Biochemist: The target is a DUF2845 domain-containing protein from Xanthomonadaceae: MKNMLLGLGLALAIGSALAGETFRFDRGVVSVGDSVGALVQKAGRQPDRIVTLENSRGAAVGERWEYHLRDKQVNFTTKGGRITEIEEIR

The starting nanobody, numbered sequentially along its chain, is: EVQLVESGGGLVQPGGSLTLSCAASGFTFSSSLMAWYRQAPGKKRELVAGIYGDDDTYYMDSVKGRFTISRDNAKNSVYLQMNSLRAEDTAVYYCATGASVGEGGLRVKRILWGQGTLVTVSS

Here is the predicted structure of the unmutated complex.
Amino acid sequence: MKNMLLGLGLALAIGSALAGETFRFDRGVVSVGDSVGALVQKAGRQPDRIVTLENSRGAAVGERWEYHLRDKQVNFTTKGGRITEIEEIR
Amino acid sequence: EVQLVESGGGLVQPGGSLTLSCAASGFTFSSSLMAWYRQAPGKKRELVAGIYGDDDTYYMDSVKGRFTISRDNAKNSVYLQMNSLRAEDTAVYYCATGASVGEGGLRVKRILWGQGTLVTVSS
């Protein structure tokens, strides 16, 4: 296991911390800022579920792309076809 | 109702070419993720190529440089141009998209498949 405490220290460089958020699939690493095409290529499949994210007026402001893996779920928030956030749920 | 109808499969010799077509209906095509998958006998269905929007394309490494995905939004169609075909490309090819379903008041899409078109690459 890498010492992720150094990665957490990047919180002082907030923009760098966002660039450092990643998730590894068997086919490669996906990072915040990647296109949804790159996400599907690395995952090797479309997501199991895509949930439209709406503001308080019901307008679509993004999507949550959900991958239901064997032992966890990973969610990618996407806006304009780009990943803005990665969340793992155990 | 969302429908995907694949066509263009057939028997072709190694080194040959085929163009697959997928006619789509029942959803807003121009903003959709469209993809081709394939399933060879005894194997899992696997991603071949996909297109998001007009130009965000992706390919499996094994087909990159040989296959080209494209879409025609005026015809609600996606295509797969397959060149330099090999025996290992033999499979049923499926068109796929995310289809809207209603789940607990949320706008949700789940994968929807066409019925498939058979491509056989054989001498």

Structural biologist: All structures and binding effects here come from computed models of the complex, not from measurements.

Biochemist: What does Tyr58Phe in the nanobody's CDR2 do?

Structural biologist: It is predicted to diminish binding sharply. Tyr58 rests against the target's helical residues Gly37, Val40 and Gln41. Phenylalanine lacks only the hydroxyl, yet this candidate cannot be placed reliably on the target, and the contacts don't explain why.

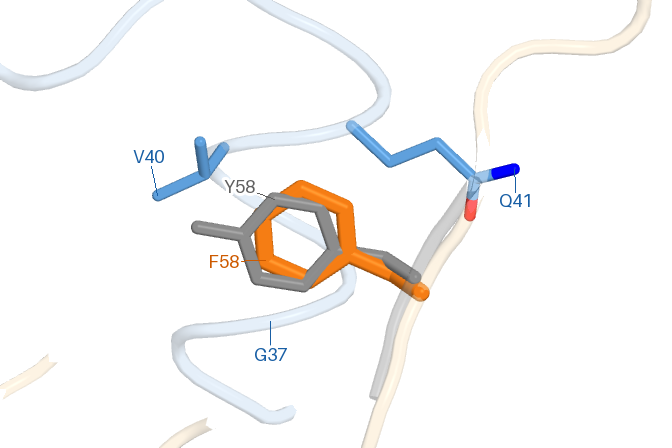
Tyr58Phe is overlaid on the earlier pose, with the old side chain gray, the new one orange, and target Gly37, Val40 and Gln41 blue. These views use one predicted model apiece and draw its polar contacts as dashes; the text goes by what most predictions agree on, which may be fewer bonds.

Biochemist: And Ile111Glu in CDR3?

Structural biologist: Predicted affinity is far lower. Ile111 lies against target Gln46, and with glutamate no dependable complex emerges. A charge may be costly where a nonpolar side chain was packed.

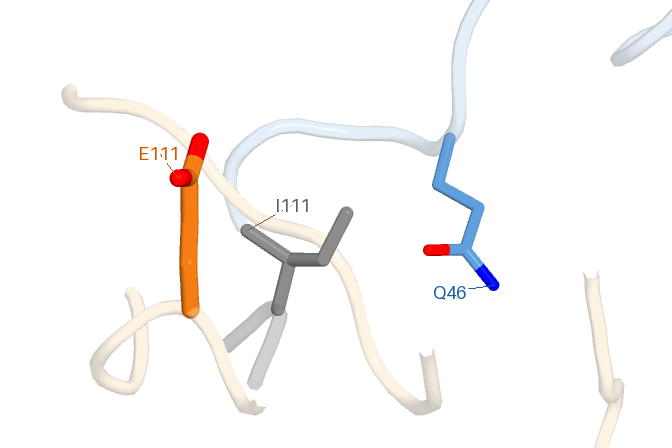
Ile111Glu is overlaid on the earlier pose beside target Gln46.

Biochemist: What about Arg110Trp, next door?

Structural biologist: That candidate is predicted to bind much more weakly. Arg110 touches target Arg49 despite their shared positive charge. Tryptophan removes the apparent repulsion but leaves the binding mode uncertain, so like charges alone are a poor guide here.

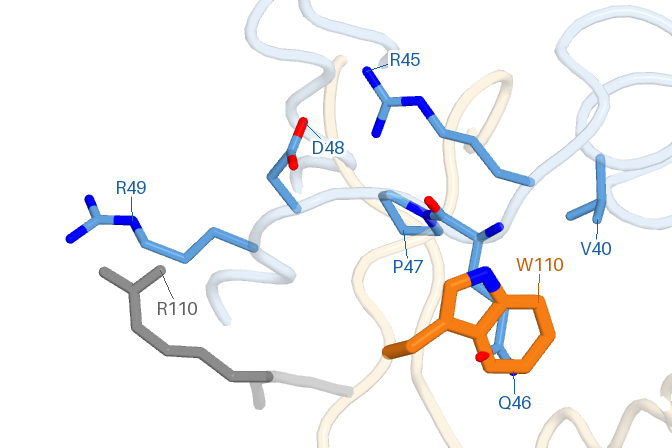
Arg110Trp is overlaid on the earlier pose near target Gln46, Asp48 and Arg49.

Biochemist: How does Arg107Tyr in CDR3 fare?

Structural biologist: Predicted binding is far weaker. Arg107 pairs its backbone with target Thr52, lies against Thr52 and Glu54, and forms a salt bridge with Glu54. Tyrosine cannot supply that charge, which may be why the model finds no convincing fit.

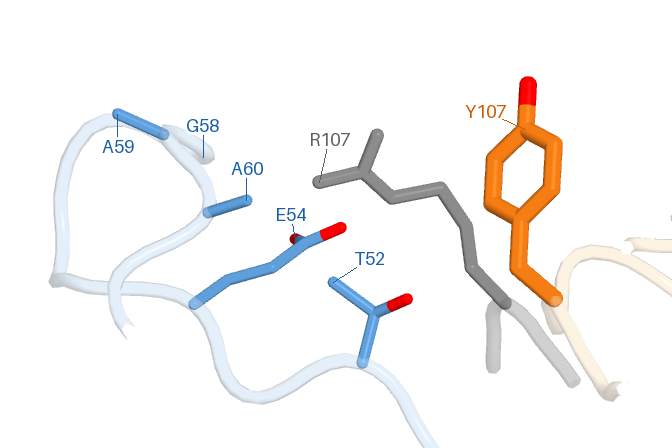
Arg107Tyr is overlaid on the earlier pose near target Thr52 and Glu54.

Biochemist: What happens with Gly98Pro, earlier in CDR3?

Structural biologist: It is predicted to boost binding greatly, and this becomes the working design. Glycine has no lasting target contact, whereas proline meets Ile50 on a target strand. The ring probably adds hydrophobic packing and may stiffen the loop, though nanobody Leu106 loses contact with target Val51.

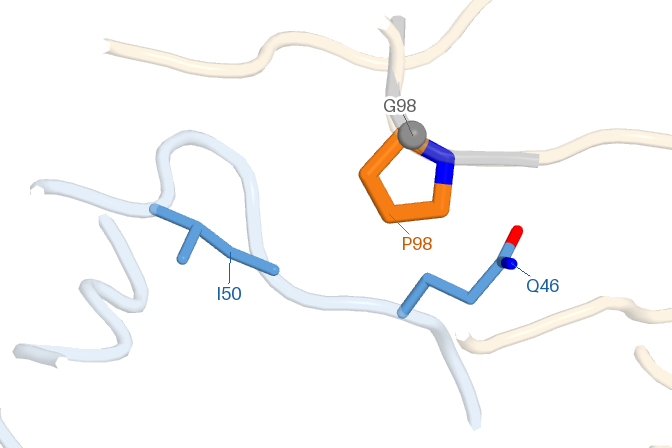
Gly98Pro is shown with target Gln46 and Ile50.

Biochemist: And Ala96Tyr, at the base of that loop?

Structural biologist: Predicted affinity is much lower. In the working design, Ala96 hydrogen-bonds through its backbone to target Gln46. Tyrosine yields no trustworthy arrangement, perhaps because its ring crowds that close approach.

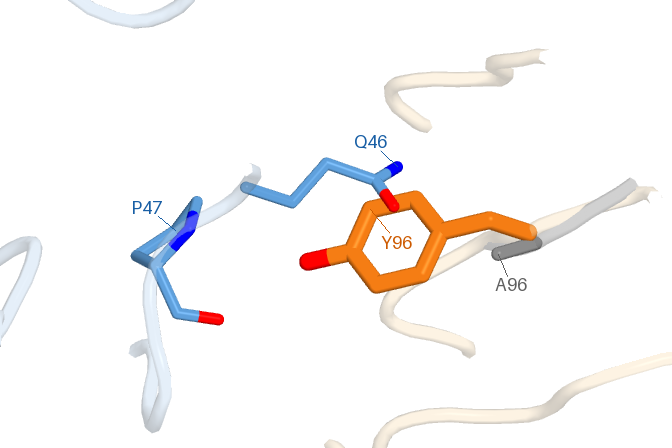
Ala96Tyr is overlaid on the earlier pose near target Gln46 and Pro47.

Biochemist: What does Arg110Gly do?

Structural biologist: It is predicted to diminish binding severely. Glycine removes the side chain that lay against target Arg49, and the nanobody's placement becomes doubtful. Lost packing or a looser loop could outweigh any relief from repulsion.

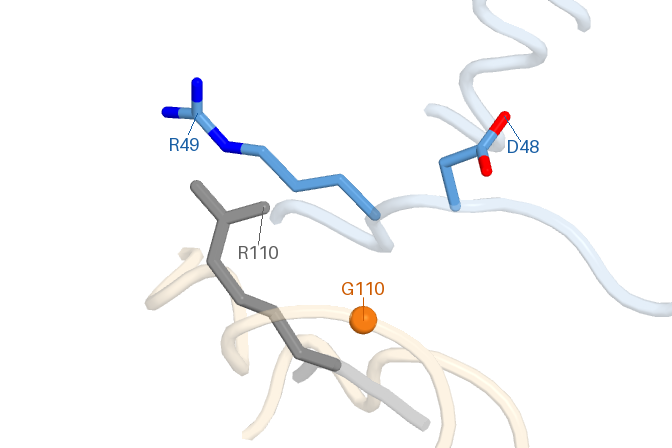
Arg110Gly is overlaid on the earlier pose near target Asp48 and Arg49.

Biochemist: Suppose Asp55Ser in CDR2 comes with Val101Thr and Gly102Arg in CDR3?

Structural biologist: That candidate is predicted to bind more tightly, and all three mutations join the working design. None of these positions contacts the target consistently, before or after. Nanobody Leu106 regains target Val51, so the effect may be indirect, but no single mutation can take the credit.

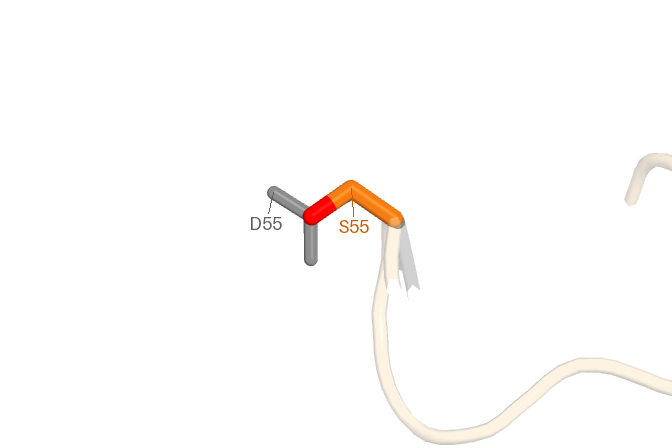
Asp55Ser is shown with no target residue near enough to draw.

Biochemist: How about Tyr58Asp?

Structural biologist: Predicted binding is much weaker. The ring covering target Gly37, Val40 and Gln41 is gone, and no reliable complex results. A short, charged side chain seems ill suited to this partly nonpolar helix face.

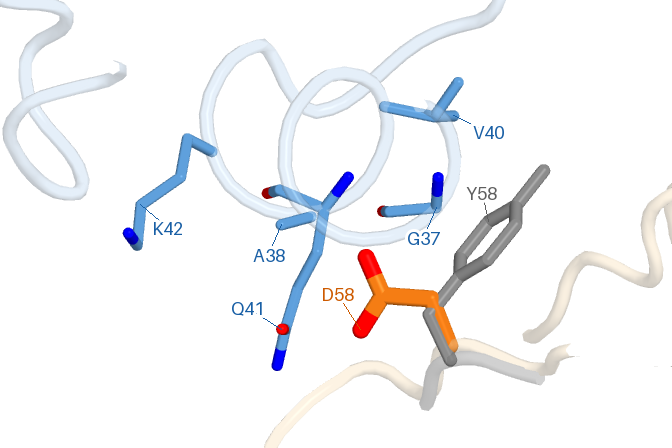
Tyr58Asp is overlaid on the earlier pose near target Gly37, Val40 and Gln41.

Biochemist: What does Arg110Trp do in the current working design?

Structural biologist: Predicted affinity is again far lower. This time tryptophan has a defined place, keeping target Arg49 and adding Asp48 and His68. However, nanobody Asp56 loses its hydrogen bond to target Ser35, and Leu106 leaves target Val51. Accommodating the bulky ring may cost contacts elsewhere.

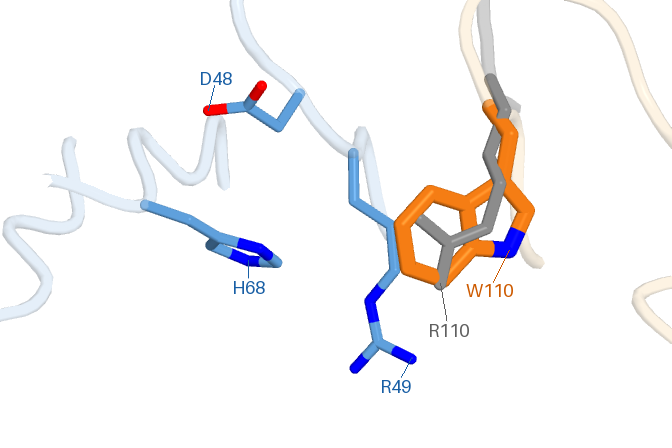
Arg110Trp is shown with target Asp48, Arg49 and His68.

Biochemist: And Lys109Gly, Arg110Glu and Ile111Pro together in CDR3?

Structural biologist: They are predicted to diminish binding greatly. All three positions let go of the target, losing the backbone pairing with Ile50 and the packing against Arg49 and Gln46. The nanobody shifts, gaining contacts with target Thr52, Leu53 and Glu63, while its Tyr37, Leu47 and Asp56 lose links to target Gln46, Val40 and Ser35, respectively. Glutamate forms no salt bridge with Arg49, though the blame cannot be divided among the mutations.

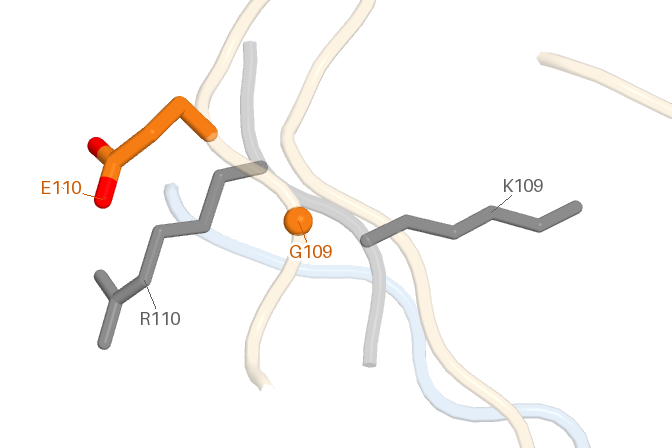
Lys109Gly and Arg110Glu are shown with the old nanobody overlaid on the new pose and no target residue near enough to draw.

Biochemist: What comes of Asp56Leu in CDR2?

Structural biologist: This candidate is predicted to bind far more weakly. Asp56 hydrogen-bonds to target Ser35 and the Gly37 backbone at the start of the helix, a natural spot for a carboxylate. Leucine cannot make those bonds and only grazes the area. A new contact between nanobody Tyr37 and target Arg45 apparently doesn't compensate.

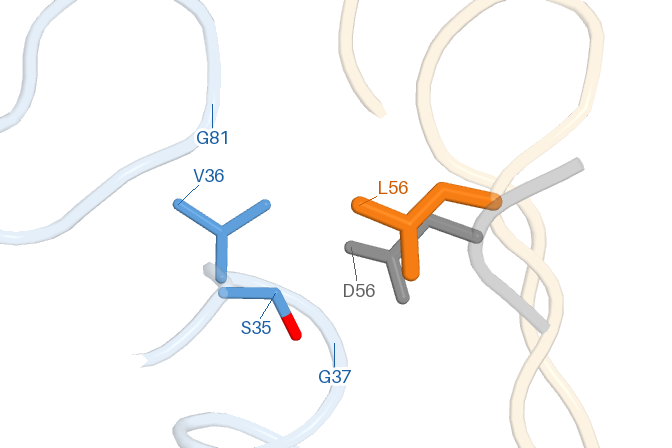
Asp56Leu is shown with target Ser35, Val36, Gly37 and Gly81.

Biochemist: And Tyr52Ala in the same loop?

Structural biologist: Predicted binding is weaker. Tyr52 spans target Val36, Trp65 and Gly81, while alanine just brushes Val36. Nanobody Asp56, Ala96 and Leu106 each lose a contact too, suggesting that the ring helps seat the wider interface.

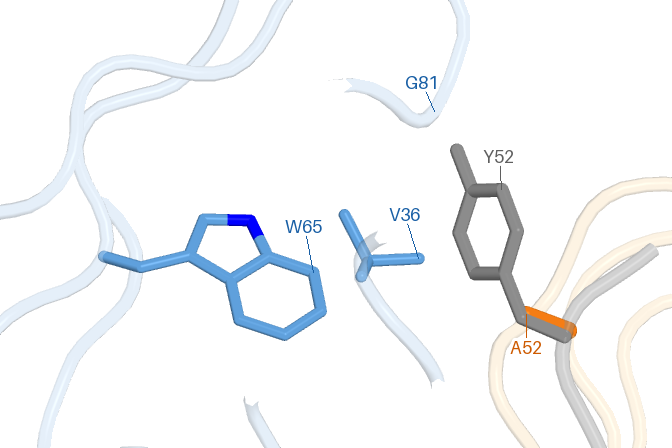
Tyr52Ala is shown with target Val36, Trp65 and Gly81.

Biochemist: What does Tyr58Phe do in the current working design?

Structural biologist: Predicted affinity is higher, so the mutation is kept. Phenylalanine covers target Gly37, Val40 and Gln41 just as tyrosine does. Those contacts don't explain the reversal from the starting design, but the effect appears to depend on the surrounding sequence.

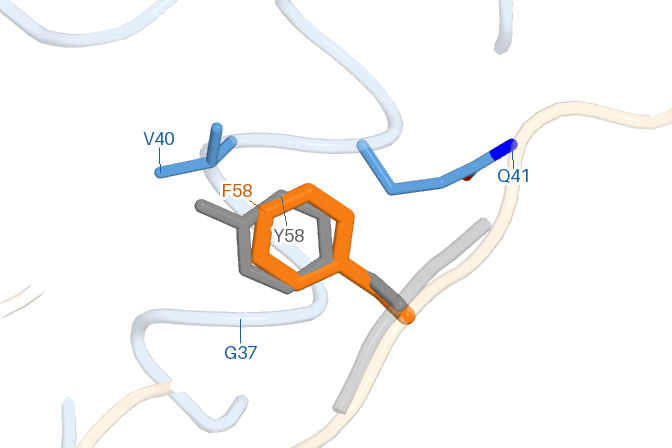
Tyr58Phe is shown with target Gly37, Val40 and Gln41.

Biochemist: How does Leu33His in CDR1 fare?

Structural biologist: It is predicted to diminish binding sharply. Leu33 reaches target Val40, Gln46 and Trp65, but histidine keeps only Trp65, and nanobody Tyr52 loses target Gly81. A flat, polar ring probably fills this largely hydrophobic site less well.

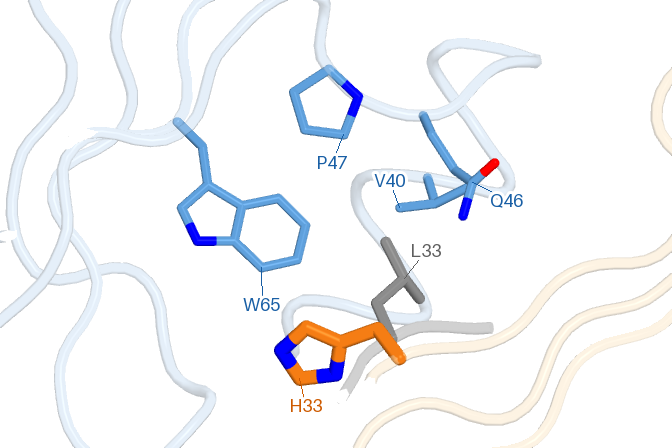
Leu33His is shown with target Val40, Gln46 and Trp65.

Biochemist: What about Phe58Ile?

Structural biologist: The candidate is predicted to bind more weakly. Isoleucine still meets target Gly37, Val40 and Gln41, so the difference may be shape, with a flat ring covering the helix better than a branched chain.

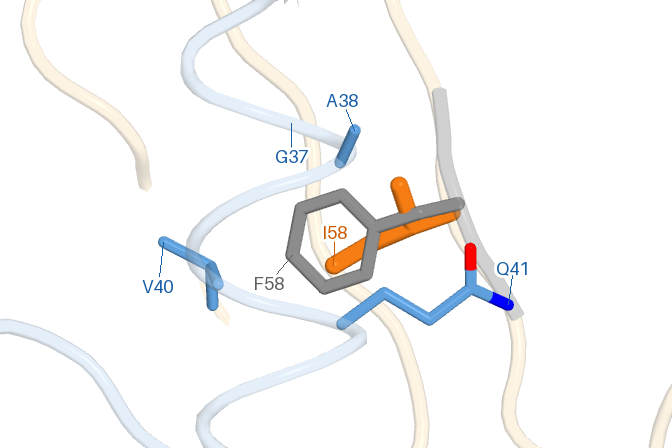
Phe58Ile is shown with target Gly37, Val40 and Gln41.

Biochemist: And Asp56Gln with Leu106Asp and Arg110Tyr?

Structural biologist: Predicted binding is far weaker. Beforehand, Asp56 bonds to target Ser35 and Gly37, while Leu106 skims target Arg49 and Arg110 rests against it. Afterward, no credible placement emerges. Other substitutions at 56 and 110 also fare poorly, but this candidate isolates no cause.

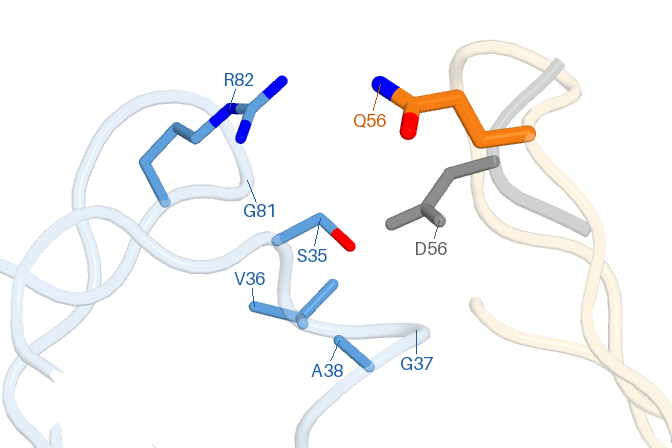
Asp56Gln is overlaid on the earlier pose near target Ser35, Val36 and Gly37.

Biochemist: Which design comes out best overall?

Structural biologist: The one carrying Asp55Ser, Tyr58Phe, Gly98Pro, Val101Thr and Gly102Arg. It is predicted to bind far more tightly than the start, with a confidently modelled interface: EVQLVESGGGLVQPGGSLTLSCAASGFTFSSSLMAWYRQAPGKKRELVAGIYGDSDTFYMDSVKGRFTISRDNAKNSVYLQMNSLRAEDTAVYYCATPASTREGGLRVKRILWGQGTLVTVSS

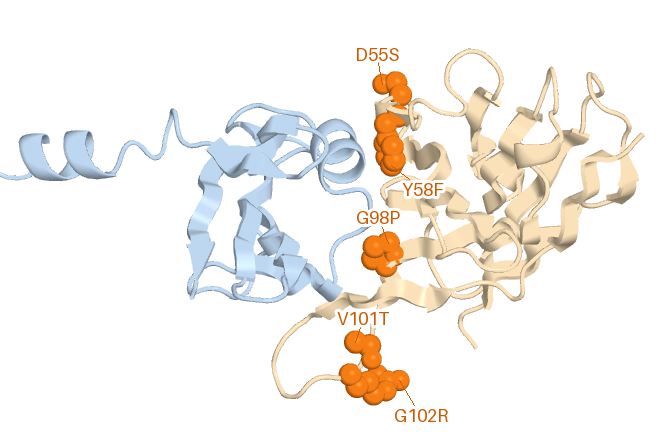
The final complex shows the target in pale blue and the nanobody in pale orange, with side chains that differ from the start as orange spheres.

Biochemist: So what does this target want from a binder?

Structural biologist: Around the target's helix and Trp65, the predictions favor hydrophobic leucine at nanobody position 33 and aromatic rings at 52 and 58, with phenylalanine preferred at 58 only in the later sequence. They also favor Asp56 for hydrogen bonds at the helix's start. Target Gln46 is held by nanobody Tyr37, a small Ala96 and a nonpolar Ile111.

Along the target's strand, they favor nanobody Pro98 against Ile50, backbone pairing from Arg107 and Lys109, and the Arg107 salt bridge to Glu54. Target Arg49 pairs with nanobody Glu103 and also touches Arg110, which outperforms every replacement tried despite its charge. The predictions argue against negative charge at 58 or 111, bulk at 96, histidine at 33, trimming the ring at 52, and giving up Asp56, Arg107 or Arg110.